Mutating a minibinder against an archaeal NAD(P)-binding domain-containing protein

Target sequence: MGTVNVLEACKKAESRPILLEASSREVYGEPLYLPVNEAHPKRPKSVYGLTKLCAERACLSYSDRSGLDRSVNHVIMRFSNVYGSERDLPERVIPKFMDKALRGEDITLYGGEQILDFTFIDDTVSGIVKLAFRCLEGDGSIFGEDFHFVTGRGVSVSELANMIVGLVGSRSKIIHGVANSFEVRKFVGDLTKSHKILGYEPKVSLEHGLRILRDRTVPAIIAR

Starting binder: DDDDDDDDDDRRRRRRKRRRKMEKAMAKMLRDFLEKTPEKVKVKLDEGDDNLTLDVEALDDNVLIFRFDDDGDGKDFPIPILFDGFL

Backbone model:
Amino acid sequence: MGTVNVLEACKKAESRPILLEASSREVYGEPLYLPVNEAHPKRPKSVYGLTKLCAERACLSYSDRSGLDRSVNHVIMRFSNVYGSERDLPERVIPKFMDKALRGEDITLYGGEQILDFTFIDDTVSGIVKLAFRCLEGDGSIFGEDFHFVTGRGVSVSELANMIVGLVGSRSKIIHGVANSFEVRKFVGDLTKSHKILGYEPKVSLEHGLRILRDRTVPAIIAR
Amino acid sequence: DDDDDDDDDDRRRRRRKRRRKMEKAMAKMLRDFLEKTPEKVKVKLDEGDDNLTLDVEALDDNVLIFRFDDDGDGKDFPIPILFDGFL
């Protein structure tokens, strides 16, 4: 279901729904500074980032500032590298490294200096719930606003691999393959706004979240 | 006077308890939605005499709706969440 189709449905609904749009840190493209706050220019470098930015702009086009007869209230949420779902795509870095470490397979890094802001899914869910209740309690001051549900802590992919191997106690070796690019991509999100306005406070450190994921995964492997 | 103060404290305590219960239910339903691809999930949560009720509905793999209804007057307050390719 496309974003415009959802916005049209919201526009027509007598109940005046408030749309929460799940967007992404990828709308920012290459960061000009860290941590990336909501004022950062939005110049996506990927089709995914472009698609998410278009969805954000569609939400703005339906808002009060557009001059429409019937506007749609919305809030934009942006996430960064959410992990900890049992349904995570196996090609994502955390599920991939965890599976390899648990099976004793070596982990090959082509670079590994990228910095990412990993957010445990329970903290993401907590932020969304806080936002939903803020909308329910009638504070219209946040309509049209954007919020980051991030941690504000950067971790390299190499550092992540070492953490996972150590956590599992695995015999896996970390092998550095031939780098295809020497550019180091970095993202660390700024959560000051979401904390101040929504009370968002991530509680699960990367080490703790990886432990939770390990403990869920070990029983599943044994049952195979 | 003291009775009036106690009644106000009891009301505030009940509101906080209901809110925490609602938040827990919302978190569970949202977590379950993100973990699965439910087609049509509908859960009604109502645990009180004149309470705020919560209905949760997944329209498809990308849209989850929290529907709140206060005092059961037929007026709802829907908050659709659009994930559209997010995970």
């Amino acid at each position: 279901m496309g974003t415009v189709n959802v916005l049209e449905a919201c526009k027509k609904a007598e109940s005046r729904p408030i749309l929460l749009e799940a967007s992404s840190r990828e709308v920012y493209g290459e960061p000009l500074y860290l941590p990336v706050n909501e004022a950062h220019p939005k110049r996506p470098k990927s089709v995914y980032g472009l698609t998410k930015l278009c969805a954000e702009r569609a939400c703005l086009s339906y808002s009060d500032r557009s001059g429409l007869d019937r506007s749609v209230n919305h809030v934009i949420m942006r996430f960064s590298n959410v992990y900890g779902s049992e349904r995570d795509l196996p090609e994502r870095v955390i599920p991939k490294f965890m599976d390899k470490a648990l099976r004793g397979e070596d982990i090959t890094l082509y670079g590994g200096e990228q910095i990412l802001d990993f957010t445990f899914i329970d903290d993401t869910v907590s932020g969304i719930v806080k936002l939903a209740f803020r909308c329910l309690e009638g504070d219209g001051s946040i309509f049209g606003e954007d919020f980051h549900f991030v941690t504000g802590r950067g971790v390299s992919v190499s550092e992540l691999a070492n953490m996972i191997v150590g956590l599992v106690g695995s015999r896996s070796k970390i092998i550095h393959g031939v780098a295809n690019s020497f550019e180091v991509r970095k993202f660390v999100g700024d959560l000051t706004k979401s904390h101040k306005i929504l009370g968002y406070e991530p509680k699960v450190s990367l080490e703790h979240g990886l432990r939770i994921l390990r403990d869920r995964t070990v029983p599943a492997i044994i049952a195979r | 006077d003291d009775d009036d103060d106690d009644d106000d404290d009891d009301r505030r305590r009940r509101r906080r308890k209901r809110r925490r219960k609602m938040e827990k239910a919302m978190a569970k339903m949202l977590r379950d939605f993100l973990e699965k691809t439910p087609e049509k999930v509908k859960v009604k949560l109502d645990e009180g005499d004149d309470n705020l009720t919560l209905d949760v509905e997944a329209l498809d793999d990308n849209v989850l709706i929290f529907r709140f209804d206060d005092d059961g007057d037929g007026k709802d307050f829907p908050i659709p969440i659009l994930f559209d390719g997010f995970l």

The site combined a hydrophobic helical face of the target (I121 to L136), an exposed strand edge (I18 to A22) and a polar loop (G84 to R92). The binder laid its first helix along that face, paired residues 78 to 82 with the strand, and extended its tail toward target K52 and R92.

All structures and binding effects here were computed, not measured. Each round mutated the reference, meaning the best design so far.

Round 1 introduced L34I, D76N and L87V. Binder L34 had packed against target I121, D76 had grazed S15, and the L87 backbone had hydrogen-bonded to R92. Predicted binding was weaker. I34 kept its contact, but the tail lost backbone bonds to target R92 and K52 while gaining one to Y48, suggesting a less favorable tail position.

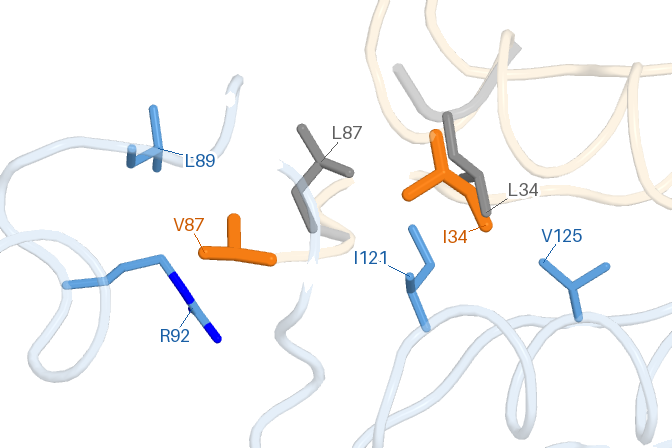
Binder L87V and L34I near target R92 and I121, with old side chains gray, new ones orange and target residues blue. Each close-up shows one of several predicted models, with close polar atoms joined by dashes; only those that persist from model to model count as bonds in the text.

Round 2 combined E23L, F68G and F83A. Binder E23 had rested on target V129 and F133, F68 on L136, and F83 on A22 and I128. The predicted effect was strongly negative. L23 kept both partners, but G68 and A83 made little or no contact, and the binder shifted. Removing two aromatic rings probably left hydrophobic surface uncovered.

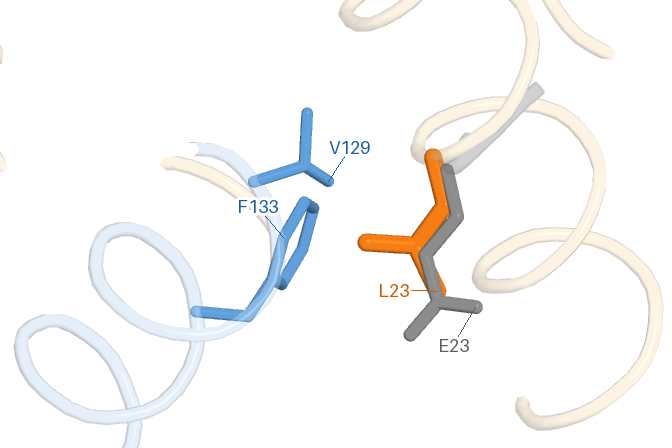
Binder E23L beside target V129 and F133.

Round 3 tested E23S, D76F and L82N. Besides the contacts of E23 and D76, this involved binder L82, which lay against target T3 and V6. Predicted binding was much weaker. N82 hydrogen-bonded to target T3 and E21, but the binder moved and its helix lost contacts with F133 and E137. The small S23 may have supported that helix poorly.

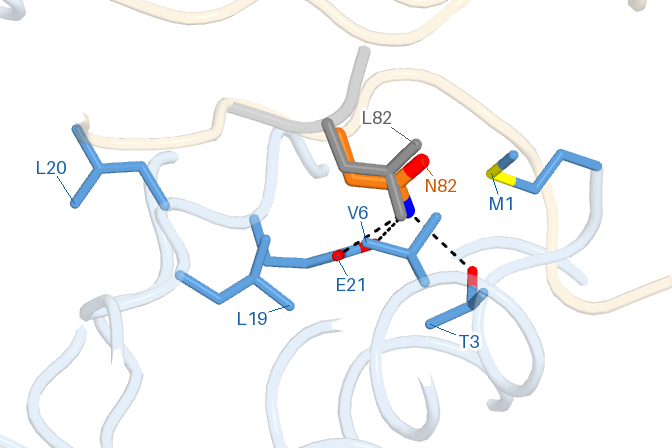
Binder L82N near target T3, V6 and E21.

Round 4 made P78V, P80V and L87F. The binder's two prolines had lined target S15 to L19, and L87 had bonded to R92. Predicted affinity was essentially unchanged. F87 only brushed R92, while V80 reached target C10 and added a backbone bond to I18, using an amide hydrogen that proline lacks.

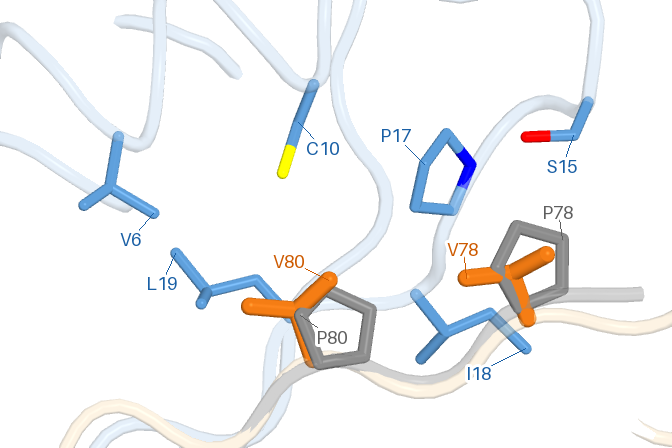
Binder P80V and P78V along target C10, S15, P17, I18 and L19.

Round 5 brought together D61K, P80V and L82N. Binder D61 had no stable target contact, P80 had packed on target P17 to L19, and L82 on T3 and V6. The combination was expected to enhance affinity and became the reference. K61 stayed clear of the target, V80 again bonded to I18, and N82 bonded to T3 and E21. Better strand pairing and a polar side chain beside polar partners plausibly helped, although no mutation was isolated. Evidently N82 alone did not explain round 3.

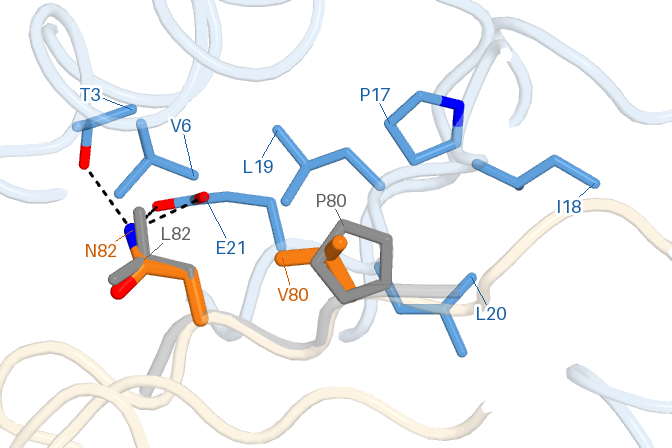
Binder L82N and P80V near target T3, I18, L20 and E21.

Round 6 applied R19I, M26D and P78R. Binder R19 had formed a salt bridge with target E137, M26 had covered V129, A132 and F133, and P78 had touched S15 and P17. This set was computed to be highly unfavorable. R78 preserved the proline's contacts, but the salt bridge vanished and D26 touched only F133. A carboxylate on this hydrophobic face was probably costly, since burying it strips away water.

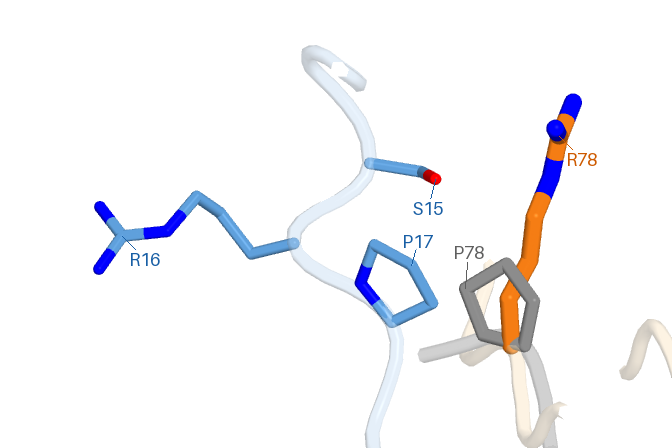
Binder P78R beside target S15, R16 and P17.

Round 7 introduced A27F, F33D and L34M. Binder A27 had grazed target V125 and V129, the F33 backbone had bonded to R87, and L34 had contacted S85 and I121. The predicted effect was neutral. F27 spread over target D122, V125 and S126, M34 retained I121, and D33 made no lasting contact. Gains and losses may have cancelled.

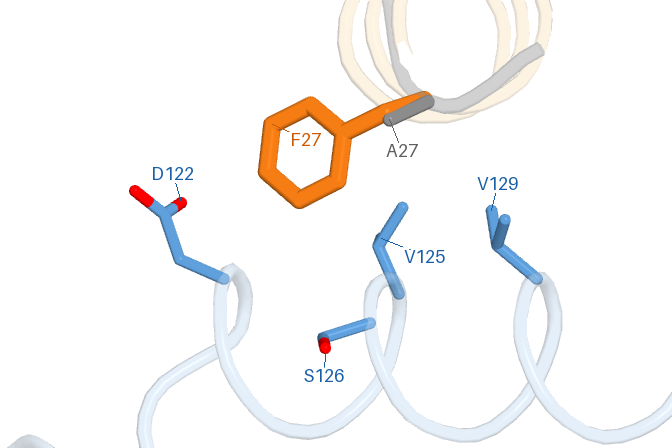
Binder A27F against target D122, V125 and S126.

Round 8 tested R31M, K36R and F86I. Binder R31 had touched target I121 and paired with D122, though near the like-charged R216. K36 had brushed target R87, and F86 had packed on F79, V82 and T124. Predicted binding hardly changed. M31 covered target I121 and V125, R36 lost contact, and I86 settled against A22, S23, K52 and F79. Hydrophobic packing perhaps compensated for the salt bridge.

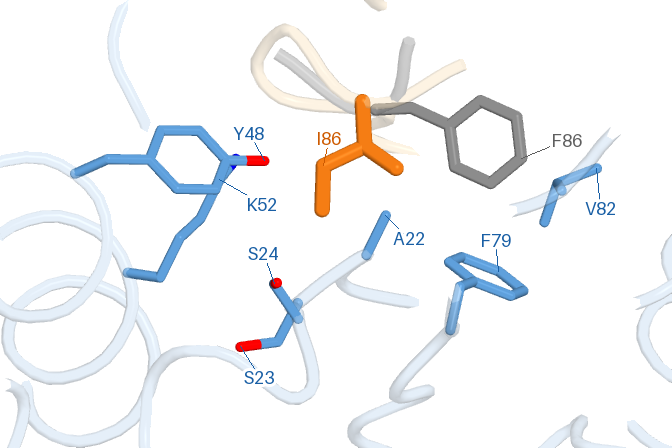
Binder F86I among target A22, S23, K52 and F79.

Round 9 combined E23Q, D84S and L87F. Binder E23 had lain on target V129 and F133, D84 had bonded to T3 and K52 near the acidic E21, and L87 to R92. No appreciable change in affinity was predicted. Q23 packed as before, and the backbone bonds to target K52 and R92 survived. S84 gave up the T3 bond but also removed a likely repulsion.

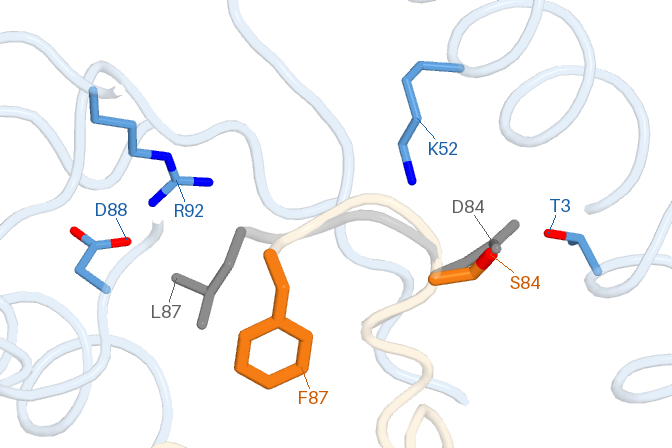
Binder L87F and D84S near target T3, K52 and R92.

Round 10 made E23P, K36Q and I81T. Binder E23 had contacted target V129 and F133, K36 had skimmed R87, and I81 had packed on L20. The mutations were expected to reduce affinity. Q36 and T81 kept their partners, but P23 lost V129 and other helix contacts disappeared. Proline may have distorted the helix, and threonine offered target L20 a less hydrophobic neighbor.

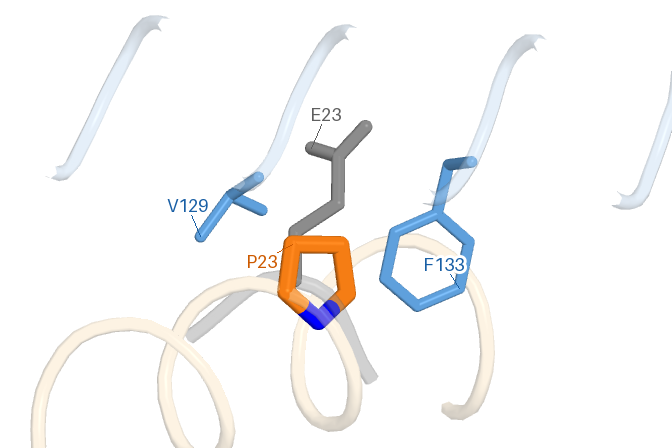
Binder E23P beside target V129 and F133.

Round 11 applied E23Q, R31V and T37E. Binder E23 had touched target V129 and F133, R31 had engaged I121 and D122, and T37 had grazed R87. Predicted affinity stayed level. Q23 again kept its contacts, V31 packed on target V125, and E37 found no stable partner. As in round 8, the D122 salt bridge appeared dispensable.

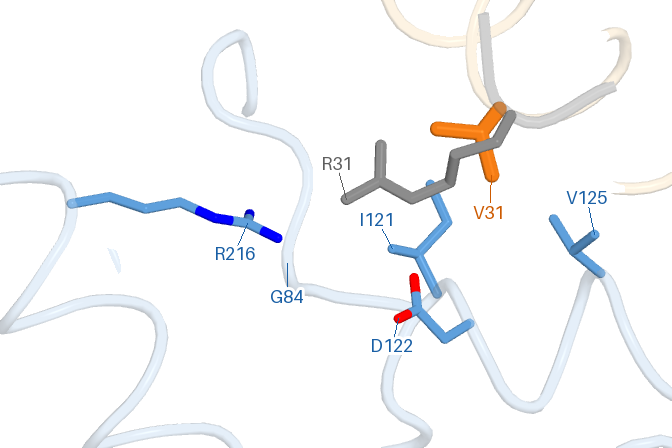
Binder R31V near target I121, D122 and V125.

Round 12 introduced D60M, I81V and G85W. Binder D60 had hydrogen-bonded to the backbone of target M1, I81 had rested on L20, and the G85 backbone had bonded to Y48. The predicted effect was negative. V81 still touched L20, but M60 and W85 made no stable contacts, and binder F86 left target F79, V82 and T124. The tail may have needed glycine's flexibility.

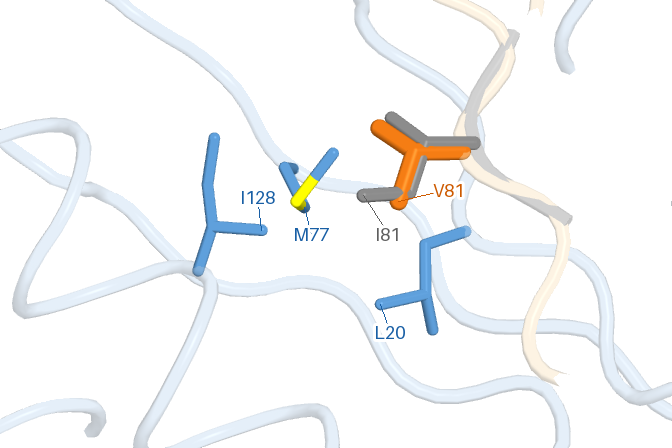
Binder I81V near target L20, M77 and I128.

Round 13 tested K36R, D60E and G85R. Binder K36 had brushed target R87, while D60 and G85 had bonded to M1 and Y48. These changes were computed to be unfavorable. R36 still grazed R87, but both bonds were lost, and binder F86 again left target F79 and V82. This supported a role for G85, though its effect could not be separated from that of D60.

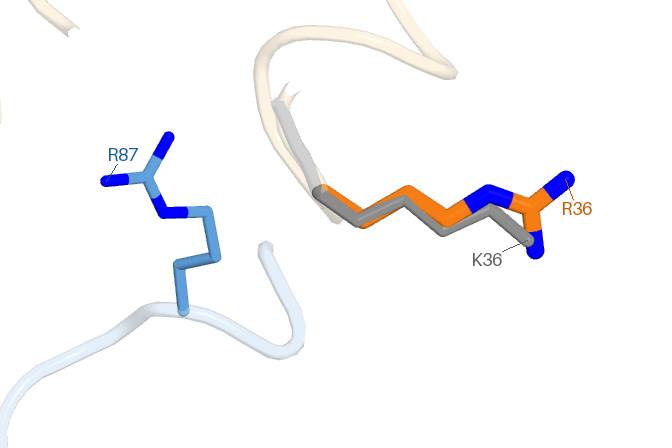
Binder K36R beside target R87.

Round 14 combined P78V, F86L and L87F. Binder P78 had lined target S15 and P17, F86 had covered F79, V82 and T124, and L87 had bonded to R92. Predicted binding was about the same. V78 matched the proline's contacts, L86 retained target F79, and F87 took over V82, so the tail apparently could redistribute its hydrophobic packing.

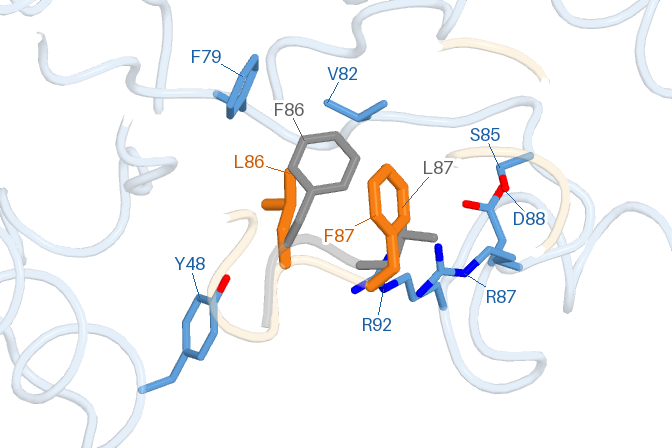
Binder F86L and L87F near target F79, V82 and R92.

Round 15 made A27E, V63D and D84W. Binder A27 had skimmed target V125 and V129, V63 had skimmed M1 and V6, and D84 had bonded to T3 and K52. Predicted binding was weaker. W84 packed on target T51 and K52 but lost T3, E27 pressed against V125 and V129, and D63 remained near V6. Placing acids beside these valines was a likely penalty.

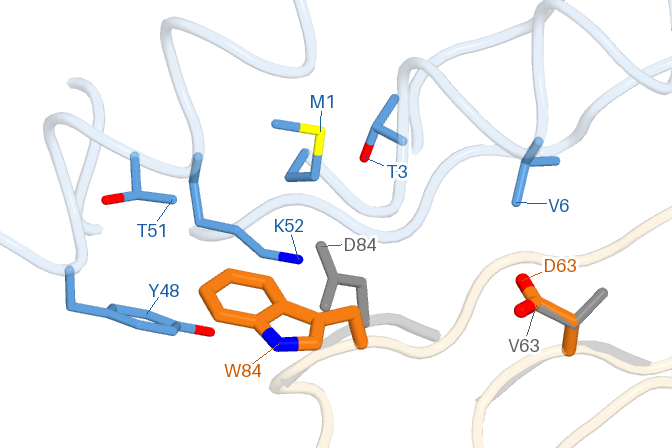
Binder D84W and V63D near target V6, T51 and K52.

Round 16 introduced E35D and T37R. Binder E35 had packed on target S85 and bonded to the E86 backbone, and T37 had grazed R87. The pair was computed to be favorable and became the reference. D35 kept the E86 bond and added one to S85, R37 packed on R87, and binder R31 bonded to the backbone of target G84. The shorter acid may have fitted the loop more closely, but both new residues sat near like charges, so the contacts explain the gain only partly.

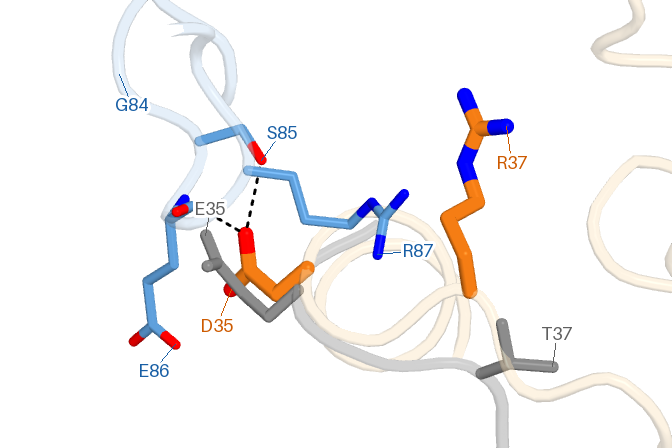
Binder E35D and T37R along target G84, S85, E86 and R87.

The best design overall carried D61K, P80V and L82N from round 5 and E35D and T37R from round 16. Its interface was modelled with confidence, and its predicted binding was stronger than that of the starting binder.

Final binder: DDDDDDDDDDRRRRRRKRRRKMEKAMAKMLRDFLDKRPEKVKVKLDEGDDNLTLDVEALDKNVLIFRFDDDGDGKDFPIVINFDGFL

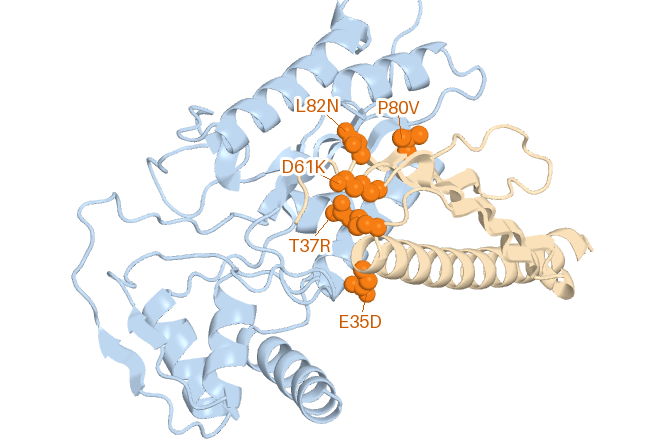
The final complex, with the target pale blue, the binder pale orange and the mutated side chains as orange spheres.

For this target, the predictions favor covering the helical face with hydrophobic binder residues such as M26, L30, F68 and F83, with R19 reaching target E137 at the rim. Along the target strand, they favor binder V80 for backbone pairing, I81 against L20, and N82 bonding to T3 and E21. At the polar loop, they favor binder D35 together with R37.

Binder position 23 accepted glutamate or glutamine, and positions 31, 86 and 87 tolerated several hydrophobic side chains. The predictions argue against acids at binder positions 26, 27 and 63, proline within the helix, trimming F68, F83 or I81, and replacing D60 or G85. Because every round changed more than one residue, these preferences remain inferences from combinations.